Reading a minibinder's interface with DNA polymerase III subunit chi

The target, DNA polymerase III subunit chi from Pseudomonadota: MPRATFYVHITDPAAFACKLTRRACGQNERLLIWCGSEAEMHRLDKELWQDPPESFLPHEIWFEGHPYPQDAAAVLACGNRLPSLPEGTVVLNLTDDFWHTAQPLPQRVLEIVGNSPDELAGARERFRAYRDAGFTVEHHNMQGKAV

The starting binder, 70 residues long: MSRRLRRRLSRRRQRSVVRLARMYRRYLRYNPPEEFPEIYDAGFRNAAESMGLSPAEFEALLRDLERAER

Predicted starting complex, target first:
């Protein structure tokens, strides 16, 4: 039964993405971070090596056409088409793409929503799409919290 | 990889720890011990623990990788 979890009112999405990645990997979940651009992908790759600097979190950038990394706790990628993922993969969606259309479906999709009107509108569209596709959908209001 | 470590791990796990150790060497490029000596010891211990290796096993693995990639 796939799930979609929305974290709303996030003021620092990049920092929050790193926190979610560390939590998911600490729970032995296989994570794909689906980035909106190569620039975002490379920035998060660097941040995951350095924040916190004493933490070693195995992660790897994946490029379409190469074998999917099997040993990394987190995989970073970007692209114009949703990739096929190993069964049980959790997706951290940093894009406007609709993961309910993926084949196979991810076990869970994590959505980070900032405060801009465009982000909120896009998140509402994805929320409705997940719900209508039969996902269990939940949200967490992060307003006033330290990420 | 040492004979003791090879006996302890399946072939699939042996390949996995080698790939993880290569990722650790990449991590060191971002956190070089010369510039960040105060965090090096913690980073090493955390990496070894995450791979299920003792410090001695991890040191030996890293030395083996350096030899193989020279």
């Amino acid at each position: 039964m796939p799930r979609a979890t929305f974290y709303v009112h996030i003021t620092d999405p990049a920092a929050f993405a790193c926190k979610l990645t560390r939590r998911a990997c600490g729970q032995n979940e296989r994570l794909l971070i689906w980035c909106g651009s190569e620039a975002e992908m490379h920035r998060l790759d660097k941040e995951l090596w350095q924040d916190p600097p004493e933490s070693f979190l195995p992660h790897e950038i994946w490029f379409e056409g190469h074998p999917y990394p099997q040993d990394a706790a987190a995989v970073l990628a970007c692209g114009n088409r949703l990739p096929s993922l190993p069964e049980g993969t959790v997706v951290l969606n940093l894009t406007d793409d609709f993961w309910h259309t993926a084949q196979p479906l991810p076990q869970r999709v994590l959505e980070i929503v900032g405060n801009s009107p465009d982000e909120l509108a896009g998140a509402r569209e994805r929320f409705r799409a997940y719900r209508d596709a039969g996902f269990t959908v939940e949200h967490h209001n992060m307003q006033g919290k330290a990420v | 990889m040492s004979r003791r470590l090879r006996r302890r791990l399946s072939r699939r796990r042996q390949r996995s720890v080698v790939r993880l150790a290569r990722m650790y060497r990449r991590y060191l490029r971002y956190n070089p011990p010369e510039e960040f000596p105060e965090i090096y010891d913690a980073g090493f211990r955390n990496a070894a623990e995450s791979m299920g290796l003792s410090p001695a096993e991890f040191e030996a693995l890293l030395r083996d990788l350096e030899r193989a990639e020279r």

On the target, the site combines a helix (K46, W49, Q50), a loop (P53 to P58), and the acidic E60 and D71. The binder meets it mainly with its second and third helices. All structures and binding verdicts here are computed predictions, untested by experiment. Each variant is built on, and compared with, the current lead, the best design so far.

1. Q: Suppose Y24→F + S50→I were present. Would the binder be predicted to bind more poorly?

A: No, better. Binder position 24 rests on target F56 with or without its hydroxyl. At binder position 50, serine only grazes F56, whereas isoleucine packs against both F56 and P58. Covering these nonpolar rings plausibly helps, though the changes are not tested separately. Both are carried forward.

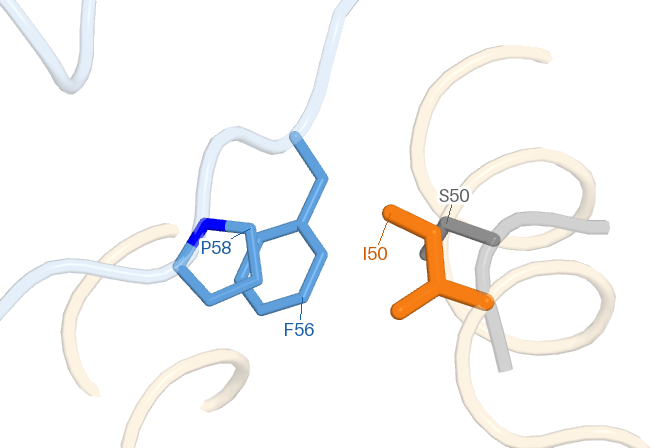
S50→I beside target F56 and P58, with the old side chain gray, the new one orange and target residues blue. Only one of the repeated predictions is pictured each time, with dashes for its possible hydrogen bonds; some don't hold up in repeat predictions, and the text doesn't count them.

2. Q: In a phrase, what is the predicted binding consequence of L20→Y + M23→H + R26→F + I39→Y?

A: Steep decline. Binder H23 gains a hydrogen bond to target E60, but F26 cannot keep arginine's salt bridge to target D45. Binder S16 and R19 also lose their bonds to target D71, although R15 picks up a salt bridge there. The larger rings may disturb a close fit. The current lead stays.

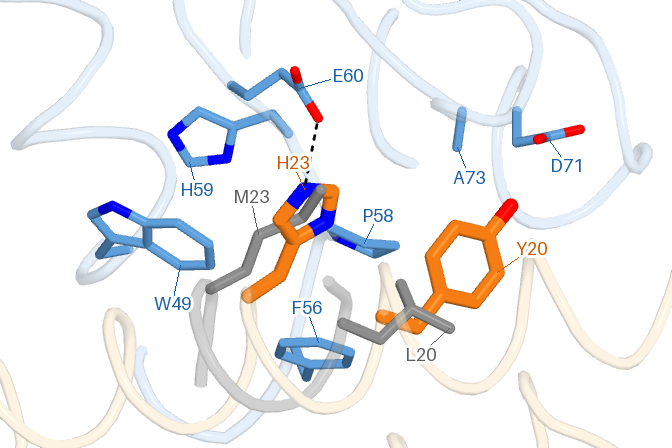
M23→H and L20→Y near target F56, P58, E60 and D71.

3. Q: How would you characterise the impact of R12→M + L20→Y + N31→S + N46→Q on the modelled bound state?

A: It is strongly destabilised. Binder Y20 and Q46 add hydrogen bonds to the target backbone, while position 12 remains out of contact. However, the shorter S31 loses asparagine's bond to the backbone of target W49, and binder Y30 loses its bond to target Q50. New hydrogen bonds apparently need not repay lost ones.

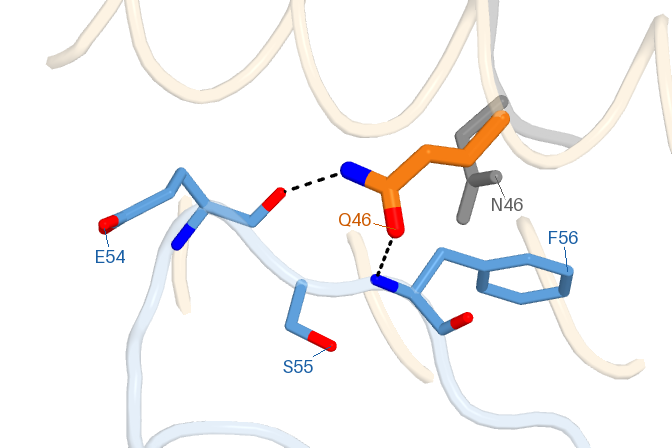
N46→Q beside target E54, S55 and F56.

4. Q: Suppose we make R19→L + Y27→Q. Is poorer binding expected?

A: Yes. Leucine has no charge to pair with target D71 and scarcely reaches it. Binder Q27 hydrogen-bonds to the backbone of target W49 and P53, but gives up tyrosine's packing against P53. Either the lost charge or the lost ring could be responsible.

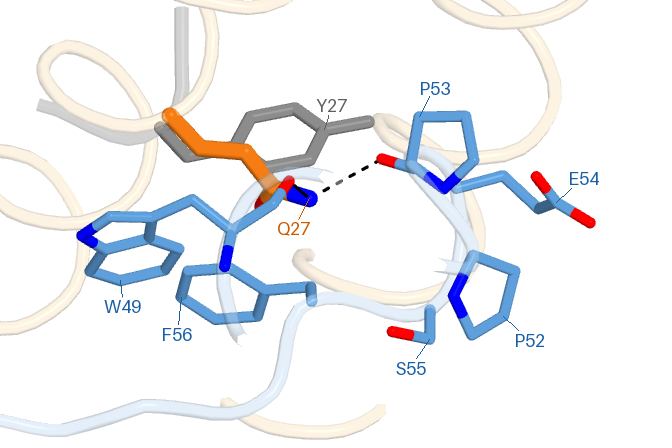
Y27→Q among target W49, P53 and F56.

5. Q: Briefly, what does R19→Y + M23→K do to predicted binding?

A: A large decline. Binder Y19 bonds to target E60 instead of D71, and S16 lets go of D71 too. Binder K23 still lies against target F56 and P58, but brings a charge to a nonpolar patch without forming a salt bridge, which is probably costly.

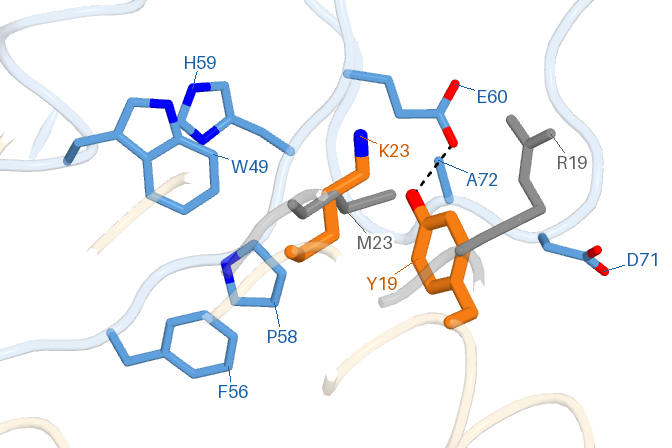
M23→K and R19→Y near target F56, P58, E60 and D71.

6. Q: How does the modelled bound state respond to V17→I + P33→R + E49→R + I50→S?

A: It is greatly destabilised. Binder positions 17, 33 and 49 make no lasting target contact before or after. Returning to serine at 50 removes the packing on target F56 and P58, and binder N46 also leaves F56. Losing that nonpolar cover is the likeliest explanation.

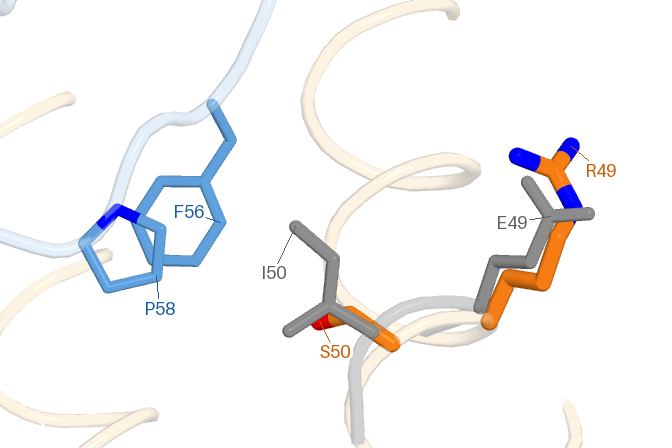
I50→S and E49→R, with target F56 and P58.

7. Q: With L20→N + M23→Q + G43→S + N46→L, would we predict a poorer binder?

A: Yes, far poorer. No reliable bound arrangement emerges, so only the old contacts can guide us. Binder L20 and M23 cover target P58 in the current lead, a job that polar amides suit poorly. Leucine at 46 also lacks a side chain able to hydrogen-bond.

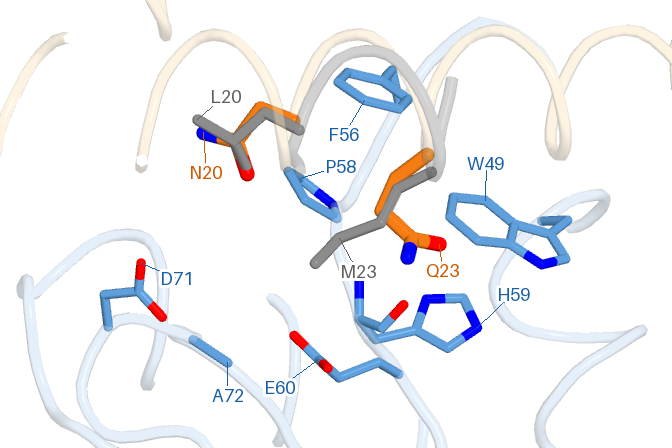
M23→Q and L20→N, with target F56, P58 and D71.

8. Q: Sum up the predicted effect of R12→K + Y30→L on binding.

A: Sharp decline. Binder L30 keeps tyrosine's contacts with target K46, W49 and Q50, including the backbone hydrogen bond, and position 12 stays clear of the target. The contacts do not explain this result; perhaps a flat ring fits here better than a branched chain.

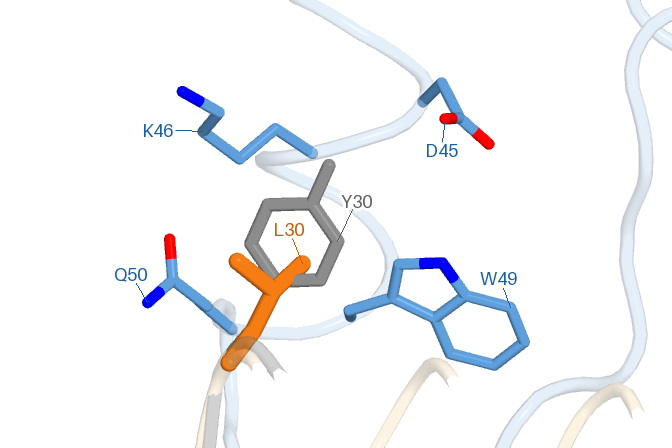
Y30→L beside target K46, W49 and Q50.

9. Q: What becomes of the modelled bound state with R19→F + M23→Y + N31→S + I50→V?

A: It is severely destabilised, and the binder cannot be placed with confidence. The changes remove the charge facing target D71 and the amide bonded to target W49, and resize both side chains that span target F56 and P58. No single culprit can be named.

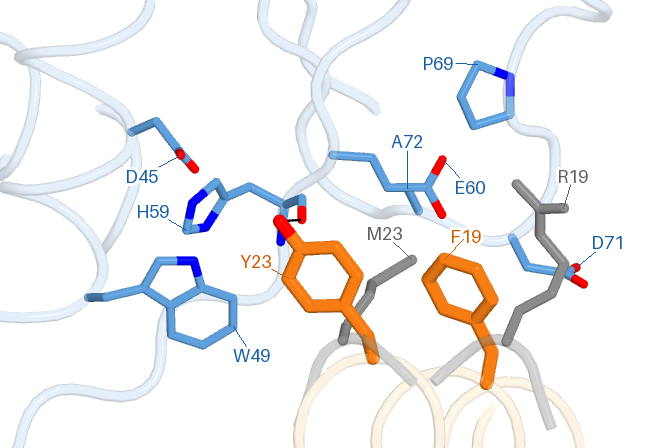
M23→Y and R19→F, with target W49, E60 and D71.

10. Q: Suppose D41→E + N46→S were present. Would predicted binding suffer?

A: No, it improves. Binder S46 retains the hydrogen bond to the backbone of target F56 and the packing on S55, while position 41 has no stable target contact. A smaller polar residue may sit more easily against this loop, but the contacts show no clear gain. This pair joins the current lead.

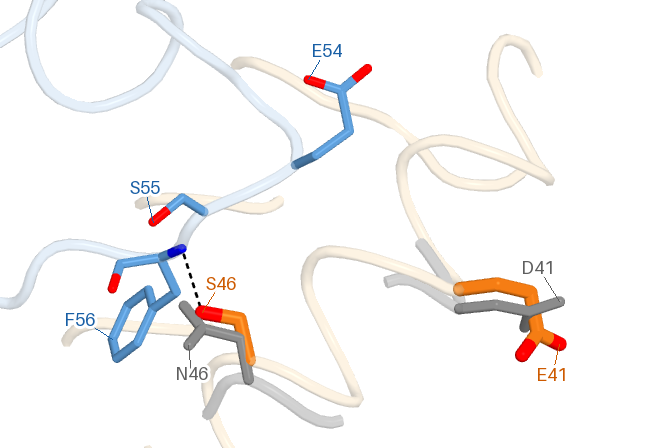
N46→S and D41→E, with target E54, S55 and F56.

11. Q: Give a short verdict on predicted binding for Y30→G + N31→Q.

A: Major decline, with no dependable docked structure. Glycine removes the ring lying against target K46, W49 and Q50, and may loosen the end of the binder's helix. Glutamine keeps the amide at 31, but its extra length could misplace the bond to target W49.

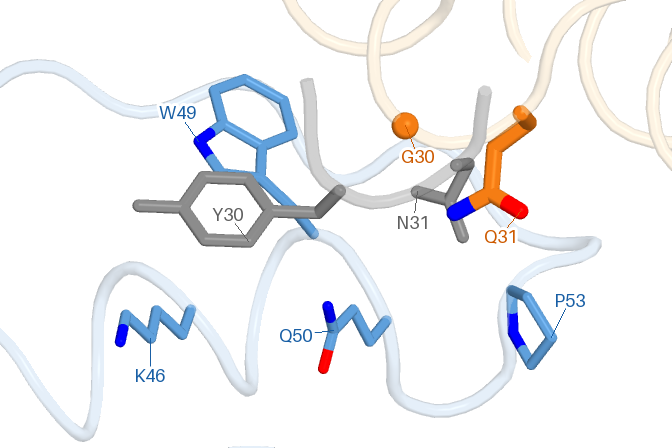
Y30→G and N31→Q, with target K46, W49, Q50 and P53.

12. Q: How would you characterise the modelled bound state after R19→K + Y27→F + S46→G + A47→L?

A: Heavily destabilised, leaving the binder's position uncertain. Lysine keeps its charge, but binder F27 and G46 lack the hydroxyls suited to bonding with the backbone of target P53 and F56. Leucine at 47 might also crowd F56 where alanine fits.

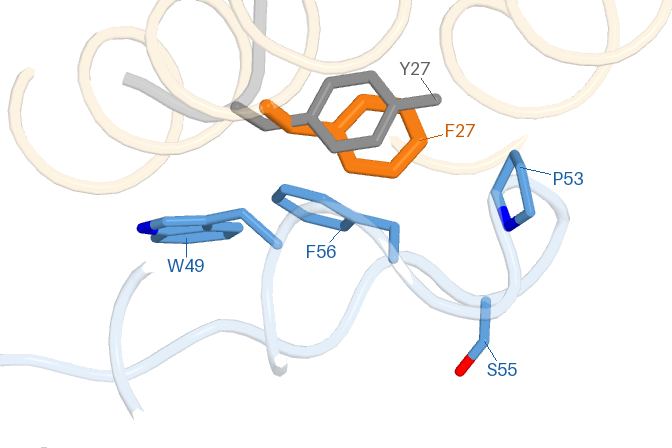
Y27→F, with target W49, P53, S55 and F56.

13. Q: If we introduce M23→L + A42→K + G43→D + I50→V, should we expect weaker binding?

A: Yes, much weaker. Binder L23 still covers target F56 and P58, but the shorter V50 loses both. Binder K42 gives up alanine's packing on target E54, and D43 brings a negative charge near that acidic loop. Binder R19 switches from target D71 to E60, and Y27 and Y30 lose hydrogen bonds, suggesting a broadly shifted fit.

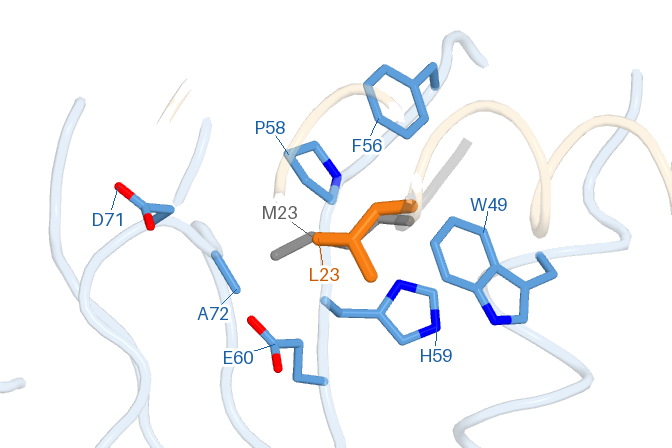
M23→L near target F56, P58 and E60.

14. Q: What is the predicted binding consequence of R4→A + R29→V + Y30→H + F36→D?

A: Improvement. Binder H30 preserves tyrosine's contacts with target K46, W49 and Q50, consistent with a flat ring suiting this spot. The other changes lie off the interface and reduce the binder's positive charge. Unchanged contacts leave the gain unexplained, and the whole set is carried forward.

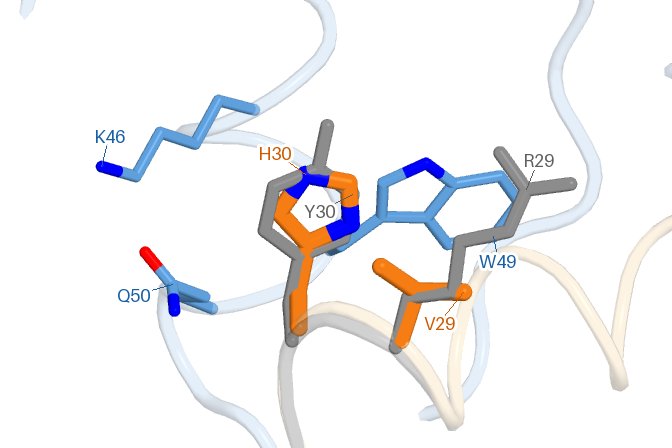
Y30→H and R29→V, with target K46, W49 and Q50.

15. Q: What impact does L20→R + Y27→L have on the modelled bound state?

A: It is markedly destabilised. Binder R20 bonds to the backbone of target D71 but abandons P58, as does binder I50. Binder L27 retains target W49 and P53, yet loses F56 and the hydrogen bond to P53. Uncovering the F56 and P58 patch probably contributes.

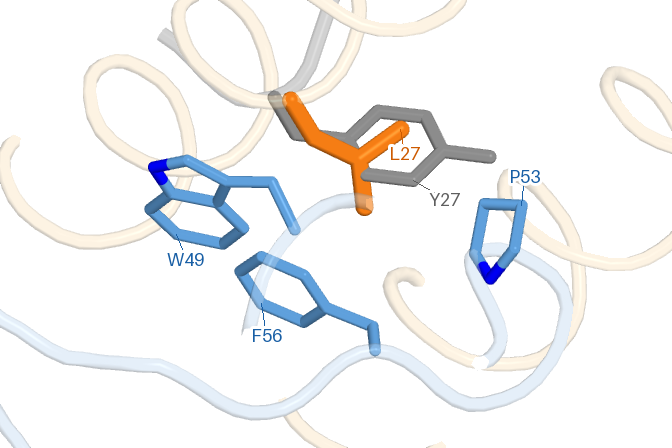
Y27→L among target W49, P53 and F56.

16. Q: Suppose the binder carried R19→W + L20→K + I39→H + A42→R. Would it be predicted to bind less well?

A: Yes, far less well. Binder W19 spreads across target P58 to E60 and D71 to A73, and R15 takes over the salt bridge to D71. Meanwhile, binder S16 and K20 lose touch with D71, and H39 only brushes target P53. A broad new contact seemingly cannot offset these disruptions.

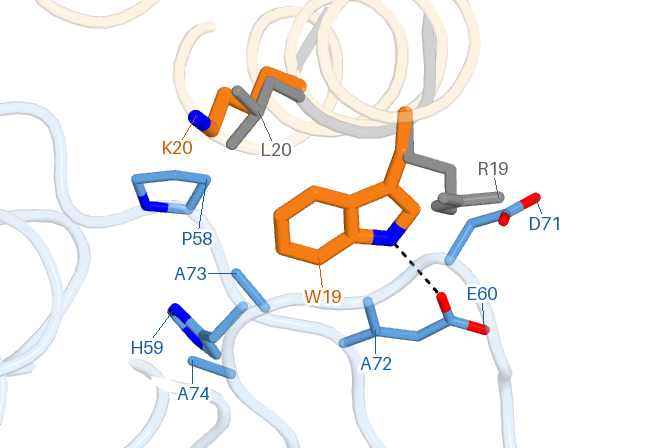
R19→W and L20→K near target P58, E60 and D71, with the old binder overlaid on the new pose.

17. Q: Describe briefly the predicted binding consequence of R19→Y + A42→S + G43→M + S46→Q.

A: Pronounced decline. Binder Y19 trades the salt bridge with target D71 for a hydrogen bond to E60. Binder M43 packs against target E54, S55 and F56, but S42 and Q46 lose that loop. The added bulk at 43 may push the neighbours away.

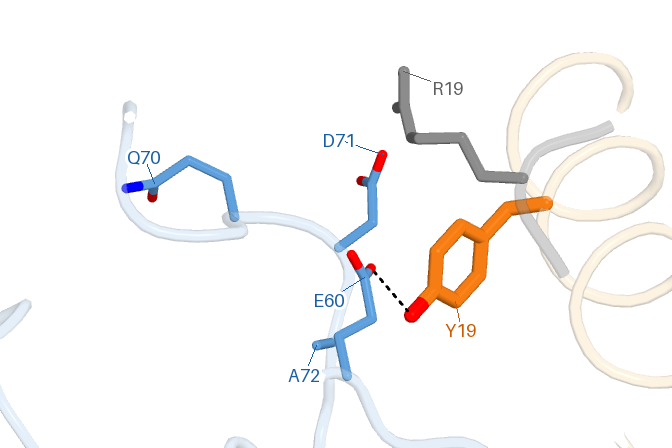
R19→Y near target E60, D71 and A72.

The best design overall is variant 14, which also carries the changes from variants 1 and 10. Its modelled interface is confident, and it is predicted to bind far better than the starting binder.

Its sequence: MSRALRRRLSRRRQRSVVRLARMFRRYLVHNPPEEDPEIYEAGFRSAAEIMGLSPAEFEALLRDLERAER

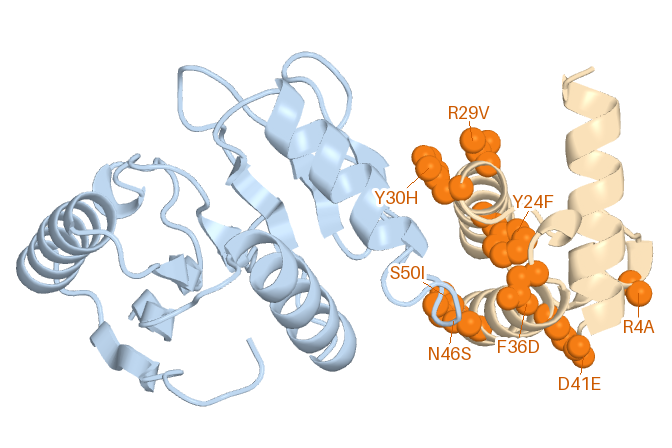
The final complex, with the target pale blue, the binder pale orange and side chains that differ from the start as orange spheres.

What does this target want? Because changes always come in groups, the preferences at each position are inferences. The predictions favor nonpolar cover for target F56 and P58, supplied by binder L20, M23, F24, A47 and I50. They favor tyrosine at binder position 27, whose ring meets target W49, P53 and F56 and whose hydroxyl can bond to the backbone, and a flat ring, histidine or tyrosine, at 30.

Around that centre, they favor binder R19 and S16 holding target D71, N31 bonding to the backbone of target W49, and a short polar residue at 46 bonding to that of F56. Beside the target's loop, binder I39 packs on P53, while 42 and 43 appear best kept small.

The predictions argue against polar or charged replacements at binder positions 20 and 23, a shorter side chain at 50, and trading the arginine at 19 for an aromatic ring, even when the exchange creates new contacts.